# Mutating a nanobody against a cyanobacterial anti-sigma factor antagonist

The target is an anti-sigma factor antagonist from Cyanobacteriota, possibly a single domain of the full protein.

Target sequence: MNQNIKIIQLTGILDGTQADQLRNEVSQCLTTGARCVLIDFQDVTFMDSSGLAALITAVRLIHDQGKKLYLCSVNQQVKMLLELTSMDRIFRIFADQEEFLTQAKDEPSS

The binder is a 122-residue nanobody, numbered sequentially along its chain without an antibody numbering scheme.

Starting sequence: QVQLQESGGGLVQAGGSLRLSCAASGTTGRINEMGWYRQAPGKERELVASIDSRGRTNYADSVKGRFTISRDNAKNTVYLQMNSLKPEDTAVYYCAVEIRRSGKITVLTVYWGQGTQVTVSS

The two are predicted to dock like this:
Amino acid sequence: MNQNIKIIQLTGILDGTQADQLRNEVSQCLTTGARCVLIDFQDVTFMDSSGLAALITAVRLIHDQGKKLYLCSVNQQVKMLLELTSMDRIFRIFADQEEFLTQAKDEPSS
Amino acid sequence: QVQLQESGGGLVQAGGSLRLSCAASGTTGRINEMGWYRQAPGKERELVASIDSRGRTNYADSVKGRFTISRDNAKNTVYLQMNSLKPEDTAVYYCAVEIRRSGKITVLTVYWGQGTQVTVSS
């Protein structure tokens, strides 16, 4: 029974240049049996539409395997982009890593 | 494959002490943060104490002054000294170890122990 959590820390500007690396890290999480993925935006200053597309691809990969992807620590610009594109409905967003680690404990294990 | 070996739990009288240990093996990156969480029946899991690679600590308010976290980086082991135990401290205690792999994207993986029961009788 695997209880592990993968946390991907992004930094700076999230655009399309990180799409392949994000996909690769998400794919590795799925093969290593992590329970879920948390993407931490604490050090992200800006996200453009290409960065959002990369994030949506990562969510699709995770959900196709029956697992969950979460966000935390989004700043106001990222929150606004998610709201303007109606993508806030598909993400569960935590204030920070600590809130996630204390509240996401009940995910089913395979 | 990362494995966590927890030990030190058990049954103790109120006012007593216990020392928890958690040793990490099979690591593939740098051990960043180590800590202890606990979960009492019907309650959410909560942070008890954490310690980073530089020795900086963080404690839940409910345990400050009674619990001390420490780590041995050479042995990849974290300890929780629990003094002046109260019935309210009764819970399953989980070791959590954060392993960092750095590249163009930083990846943290949090590994959890299986938990060790601490029961404090009145």

The site comprises the target's N-terminal strand, I5 to Q9, and the helices that carry Q21 and E25 and, near the C-terminus, Q97, E98 and L101. In the starting design, the binder's CDR3 runs alongside the strand, while its framework residues Y37 and L47 meet the C-terminal helix. Every structure and binding outcome here is a computer prediction, and none is a measurement.

## Mutant 1: I105->T

The binder's I105, in CDR3, rests against the target's L10 and Q21. I105->T yields a binder predicted to grip the target less firmly than the starting design does.

The mutant has no reliable modelled position on the target. Threonine is smaller and more polar than isoleucine, so it probably makes a poorer partner for the leucine. I105 stays.

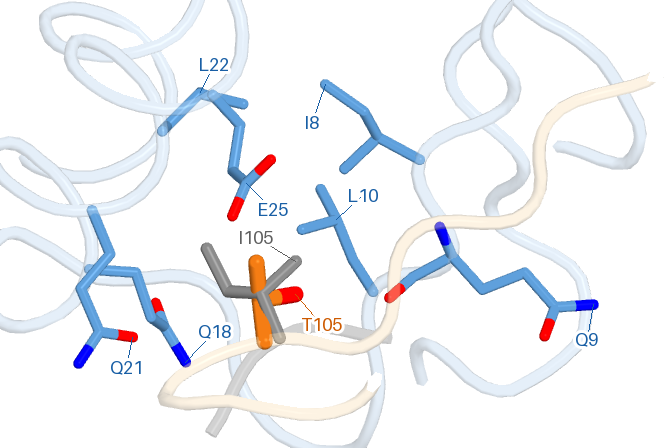
I105->T overlaid on the starting pose near target L10 and Q21, with the old side chain gray, the new one orange and target residues blue. In every panel, a dashed line is a polar contact in that particular model; the discussion ignores those that don't recur across predictions.

## Mutant 2: N58->K and K104->P

The binder's N58, in CDR2, has no consistent target contact, and its K104, in CDR3, grazes the target's Q21. In this model, the pair of mutations appears to leave the binder far better at binding than the starting design.

K58 forms a salt bridge with the target's E98, while P104 still only brushes Q21. The binder's T109 now packs against and hydrogen-bonds to the target's K6, which loses its contact with binder V107, and binder W112 reaches target L101. The salt bridge and a loop stiffened by proline are both plausible causes, and this mutant cannot separate them. Both mutations carry forward.

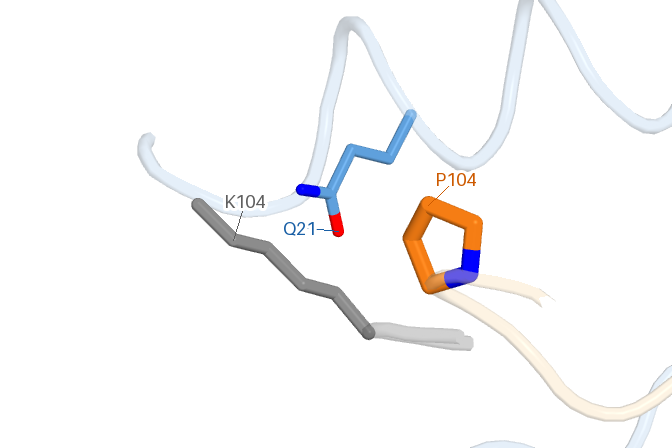
K104->P beside target Q21.

## Mutant 3: R100->N and L108->P

Both positions are in CDR3. R100 has no lasting contact, whereas L108 makes a backbone hydrogen bond with the target's I7 and lies against I7 and Q9. The predicted binding outcome, relative to the best design so far, is a large loss.

No dependable complex emerges. Proline lacks a backbone NH and fits poorly in a paired strand, making it the likelier cause, although R100->N is not tested separately. Neither is kept.

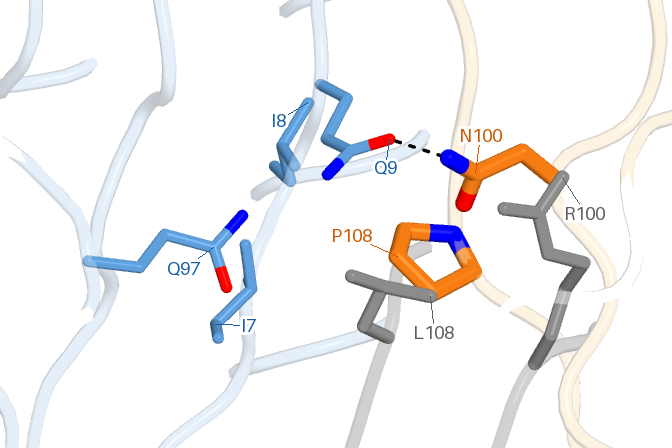
L108->P and R100->N with target I7, I8, Q9 and Q97.

## Mutant 4: E98->K

The binder's own E98, in CDR3, makes only glancing contact with the target's I7 and Q97. Predicted affinity with E98->K: an improvement over the best design so far.

K98 hydrogen-bonds to the target's Q97. Binder V110 gains packing on target I5 and I7, and V107 returns to target K6, while T109 and Y111 stop packing on target N4. Lysine offers a long-reaching hydrogen-bond donor, and its charge may suit a helix that carries the target's E98. K98 carries forward.

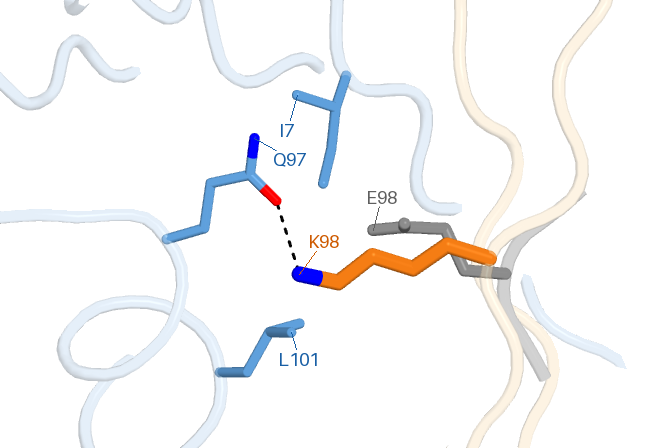
E98->K with target I7, Q97 and L101.

## Mutant 5: T106->I

T106, in CDR3, pairs its backbone with the target's Q9 and also packs against that residue. If you make T106->I in the best design so far, predicted binding stays about where it is.

I106 keeps both interactions. Threonine and isoleucine are β-branched and comfortable in strands, so the hydroxyl seems dispensable here. T106 stays.

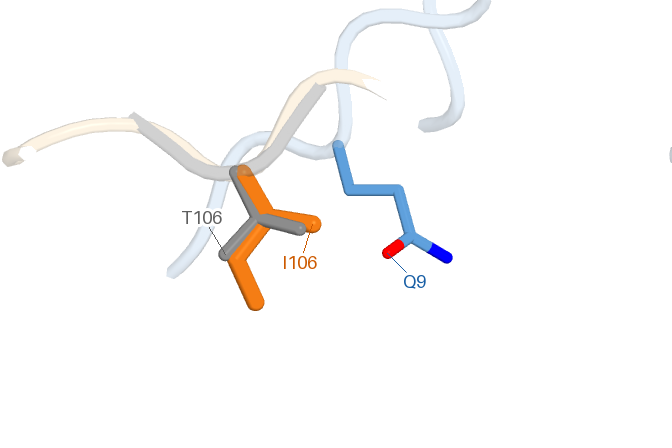
T106->I beside target Q9.

## Mutant 6: L108->V and V110->F

The binder's L108 pairs with the backbone of target I7 and touches Q9. V110, further along CDR3, pairs with the backbone of target I5 and nestles among I5, I7 and L101. These mutations yield a binder expected to hold the target less firmly than the best design so far.

V108 keeps leucine's contacts. F110 retains the backbone bond and its packing on I5 and L101, but loses I7. Binder W112 leaves target L101, while Y37 gains contact with target E98, including a hydrogen bond. The ring may be too bulky for this hydrophobic patch, though V108 could share the blame. Both are dropped.

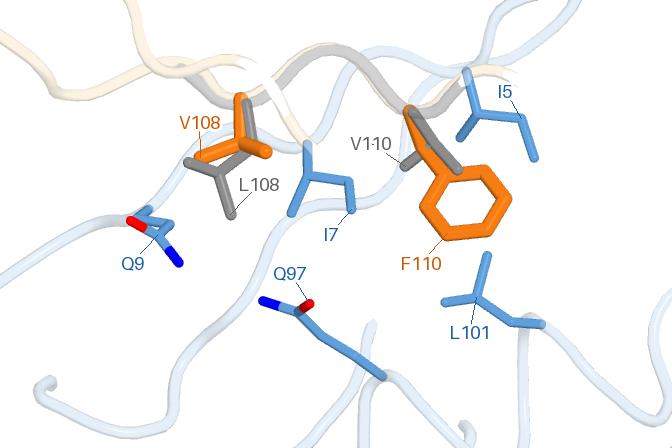
V110->F and L108->V with target I5, I7, Q9 and L101.

## Mutant 7: V107->T and V110->Y

V107, in CDR3, lies against the target's K6 and E25, and V110 occupies the target's I5, I7 and L101 patch. In this model, the double mutation appears to leave the binder much worse at binding than the best design so far.

The binder cannot be placed with confidence. Each mutation brings a hydroxyl to a nonpolar packing position, and tyrosine adds bulk too, so either could be responsible. Both valines stay.

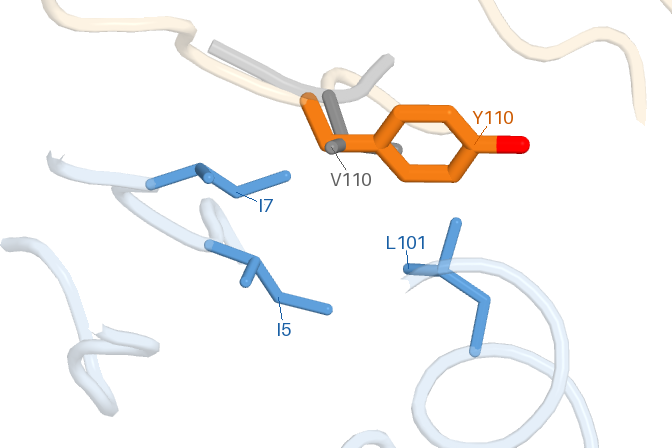
V110->Y with target I5, I7 and L101.

## Mutant 8: N32->D and S102->D

Neither the binder's N32, in CDR1, nor its S102, in CDR3, touches the target consistently. The computed binding outcome, compared with the best design so far, is a gain.

The aspartates make no regular target contact either, so the contacts do not explain this result. An effect on loop shape or long-range electrostatics is only a guess. Both mutations carry forward.

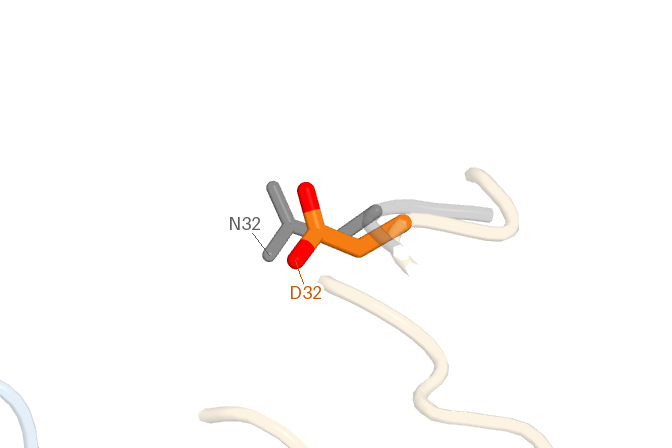
N32->D, with no target residue near enough to be drawn.

## Mutant 9: I105->V and Y111->L

The binder's I105 sits against target L10 and Q21, while Y111, in CDR3, skims target N2 and N4. Predicted affinity with both mutations: no real departure from the best design so far.

V105 packs on target E25 instead, L111 meets target Q3, and framework R45 forms a salt bridge with target D106. Valine may be tolerated because it remains nonpolar, although the other new contacts could mask a cost. Neither mutation is kept.

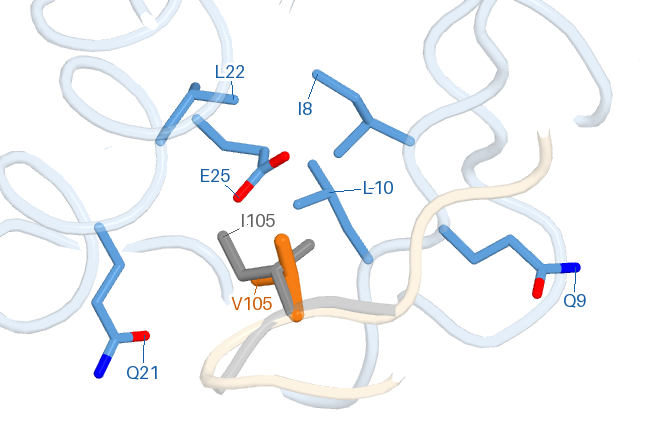
I105->V with target L10, Q21 and E25.

## Mutant 10: V107->Q and L108->F

The binder's V107 touches target K6 and E25, and L108 pairs with target I7 and leans on Q9. If you make both mutations, predicted binding falls far below that of the best design so far.

Q107 hydrogen-bonds to E25 but gives up valine's packing. F108 keeps leucine's contacts and adds packing on I7. However, binder V110 loses its packing on target I5 and I7, and T106 its packing on Q9. The larger side chains may unsettle the strand by more than their new contacts repay. Both are discarded.

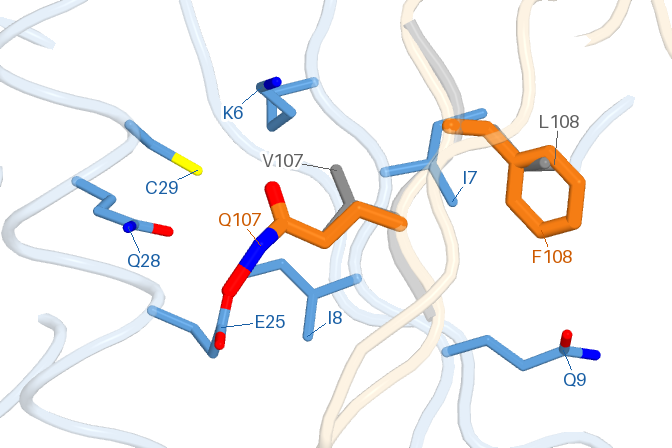
V107->Q and L108->F with target K6, I7, Q9 and E25.

## Mutant 11: V110->T

The binder's V110 combines backbone pairing to target I5 with packing on I5, I7 and L101. V110->T yields a binder predicted to grip the target far less firmly than the best design so far.

No trustworthy binding mode is found. Threonine has nearly valine's shape, with a hydroxyl replacing a methyl, so the likely problem is a polar group buried among hydrophobic residues. V110 stays.

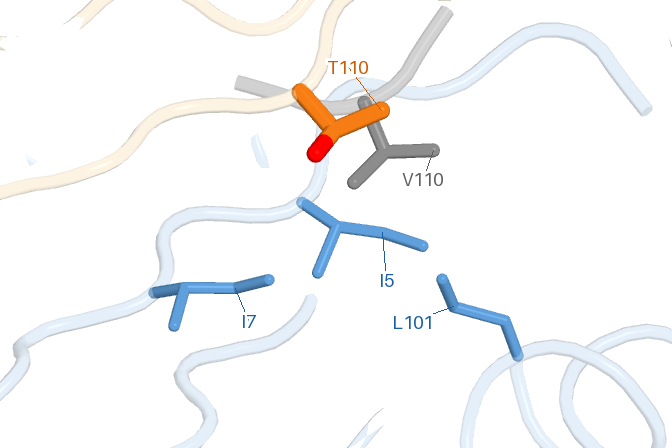
V110->T with target I5, I7 and L101.

## Mutant 12: T106->G and V107->I

The binder's T106 pairs with and rests on target Q9, and V107 contacts target K6 and E25. In this model, the two mutations appear to leave the binder worse at binding than the best design so far.

G106 keeps the backbone bond but loses the packing. I107 stays on E25 and trades K6 for I8. Binder R100 gains a hydrogen bond to target Q9, and L108 packs on target I7. Glycine's flexibility may loosen the strand, though isoleucine's extra bulk could also matter. Neither is kept.

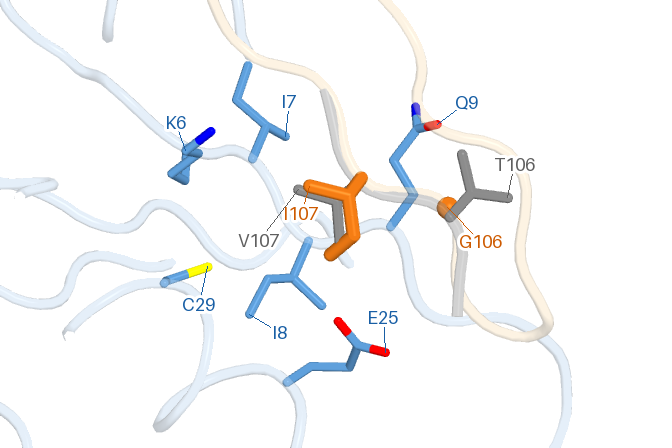
V107->I and T106->G with target K6, I8, Q9 and E25.

## Mutant 13: I105->T and V110->L

The binder's I105 covers target L10 and Q21, while V110 fits among target I5, I7 and L101. Against the best design so far, the predicted binding outcome is a loss.

T105 contacts target E25 in place of L10 and Q21. L110 holds the backbone bond, I5 and L101, but loses I7, as phenylalanine does. I105->T is unfavorable alone in mutant 1, so leucine's share of the loss is uncertain. Both are dropped.

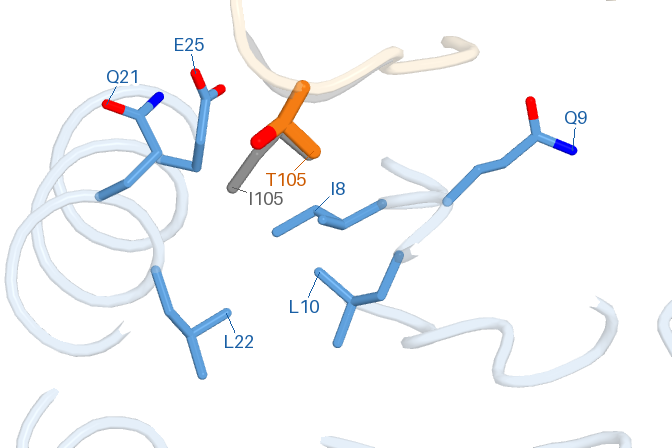
I105->T with target L10, Q21 and E25.

## Mutant 14: V110->Y

This mutant changes only the binder's V110, in the target's I5, I7 and L101 patch. Modelled affinity with V110->Y: a steep decline from the best design so far.

Y110 keeps the backbone bond to I5 but packs only on L101. Binder T109 loses target K6 and L47 loses target E98, while W112 gains a backbone bond to target Q3. The large ring apparently shifts the interface, and it could account for mutant 7 without V107->T. V110 stays.

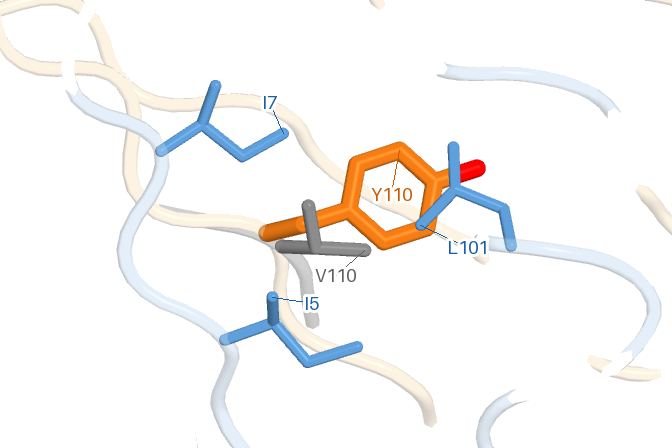
V110->Y with target I5, I7 and L101.

## Mutant 15: K98->E

The binder's K98 hydrogen-bonds to target Q97, and this mutation restores the starting residue. If you make K98->E in the best design so far, predicted binding goes down sharply.

The glutamate merely grazes target I7 and Q97. Binder V107 loses its packing on target K6 and V110 its packing on I5, although L108 gains some on I7. This largely mirrors mutant 4, suggesting that lysine both engages Q97 and helps seat the strand. K98 stays.

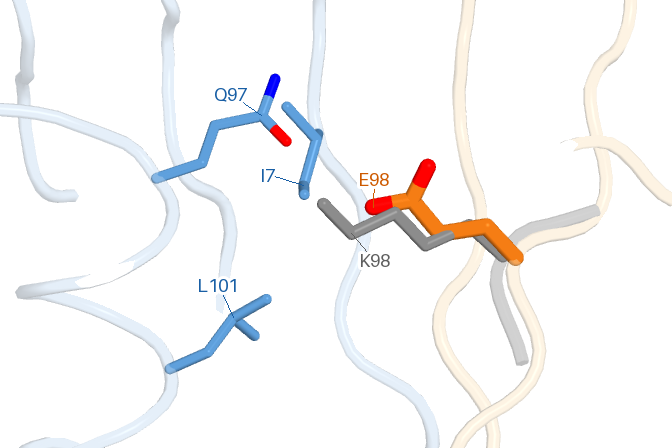
K98->E with target I7, Q97 and L101.

## Mutant 16: Y111->G

The binder's Y111 has only light contact with target N2 and N4. Y111->G yields a binder expected to grip the target about as firmly as the best design so far.

G111 brushes target M1 and N2. The binder's V2 and L4 now touch target M1, and V2 makes a backbone hydrogen bond with target Q3. The ring seems to contribute little, or the rearranged termini make up for it. Y111 stays.

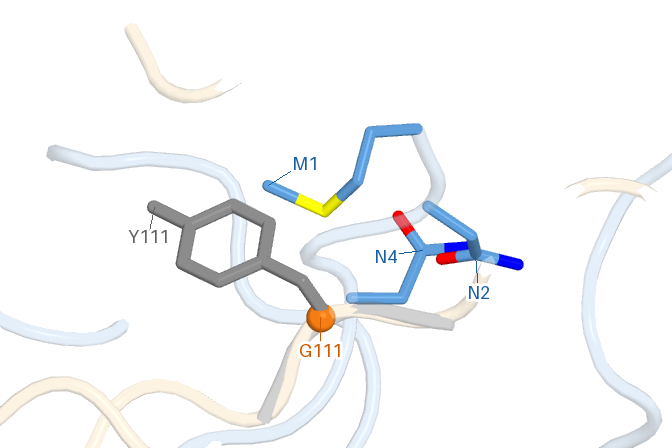
Y111->G with target M1, N2 and N4.

## Mutant 17: Y111->K

Here a positive charge replaces the binder's Y111, at the fringe of target N2 and N4. In this model, Y111->K appears to leave binding no better or worse than in the best design so far.

K111 just reaches target Q3. Together with leucine and glycine, this suggests a peripheral position with little side-chain preference. The mutation is not kept.

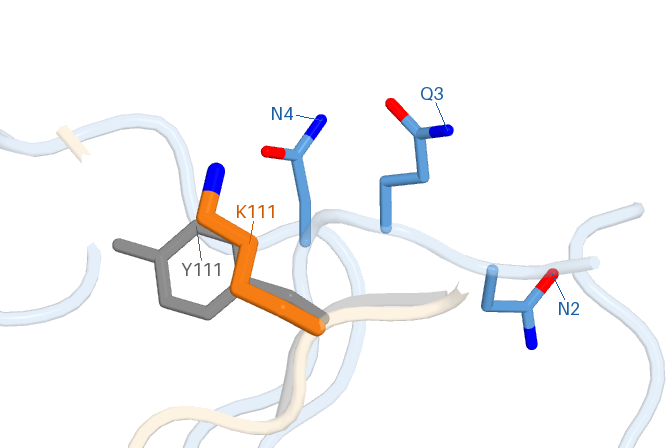
Y111->K with target N2, Q3 and N4.

## Mutant 18: K98->S and T106->N

The binder's K98 bonds to target Q97, and T106 pairs with and packs against target Q9. The predicted binding outcome, compared with the best design so far, is a large loss.

S98 makes no stable contact, N106 keeps only the backbone bond, and binder V110 loses its packing on target I5. Serine is probably too short to reach Q97, and asparagine suits strands less well than threonine. Their shares cannot be separated, and neither is kept.

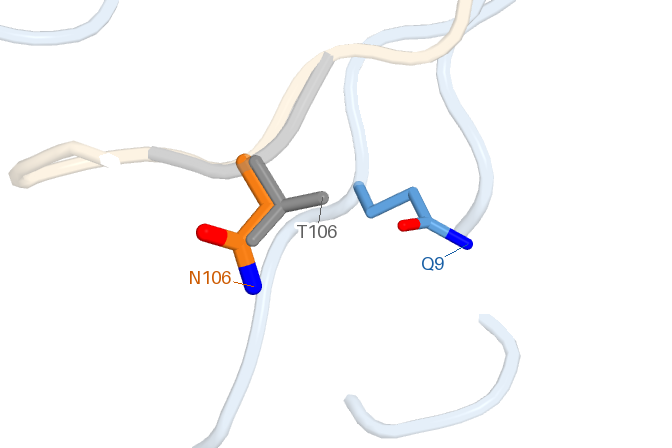
T106->N beside target Q9.

## The best design

The best design overall is mutant 8, which carries N32->D, N58->K, E98->K, S102->D and K104->P. Its interface is modelled with confidence, and its predicted binding is far better than the starting design's.

Final sequence: QVQLQESGGGLVQAGGSLRLSCAASGTTGRIDEMGWYRQAPGKERELVASIDSRGRTKYADSVKGRFTISRDNAKNTVYLQMNSLKPEDTAVYYCAVKIRRDGPITVLTVYWGQGTQVTVSS

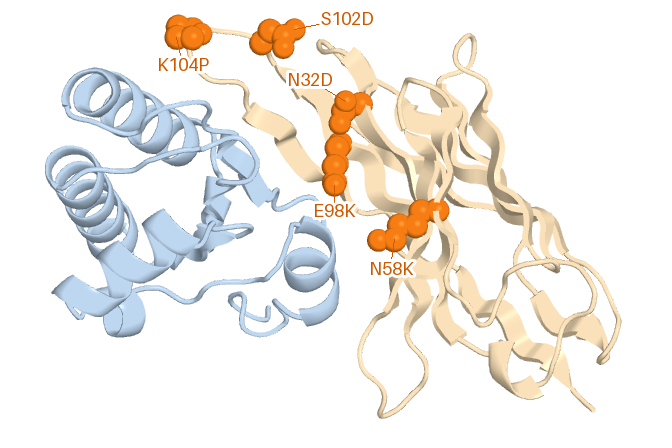
The final complex, with the target pale blue, the binder pale orange and side chains that differ from the start as orange spheres.

## What this target wants from a binder

The predictions favor a CDR3 strand whose positions 106, 108 and 110 pair with the backbones of target Q9, I7 and I5. Position 110 looks especially selective: valine fits among target I5, I7 and L101, and every mutant with a polar or larger residue there fares worse. Position 105 favors a nonpolar side chain near target L10, and position 106 accepts β-branched threonine or isoleucine. V107 and L108 are best retained, though their replacements are tested only in pairs.

Around the strand, the predictions favor lysine at binder position 98 to reach target Q97. The best design also has salt bridges from K58 to target E98 and from R101 to target E25, with T109 on target K6 and framework Y37 and W112 on target L101. K58 with P104, and D32 with D102, are supported only as pairs, and the contacts leave the second pair's benefit unexplained. Position 111 tolerates varied side chains.

The predictions argue against threonine at 105, threonine or an aromatic ring at 110, and glutamate at 98. With less certainty, they also discourage proline at 108, glutamine at 107, glycine or asparagine at 106, and serine at 98.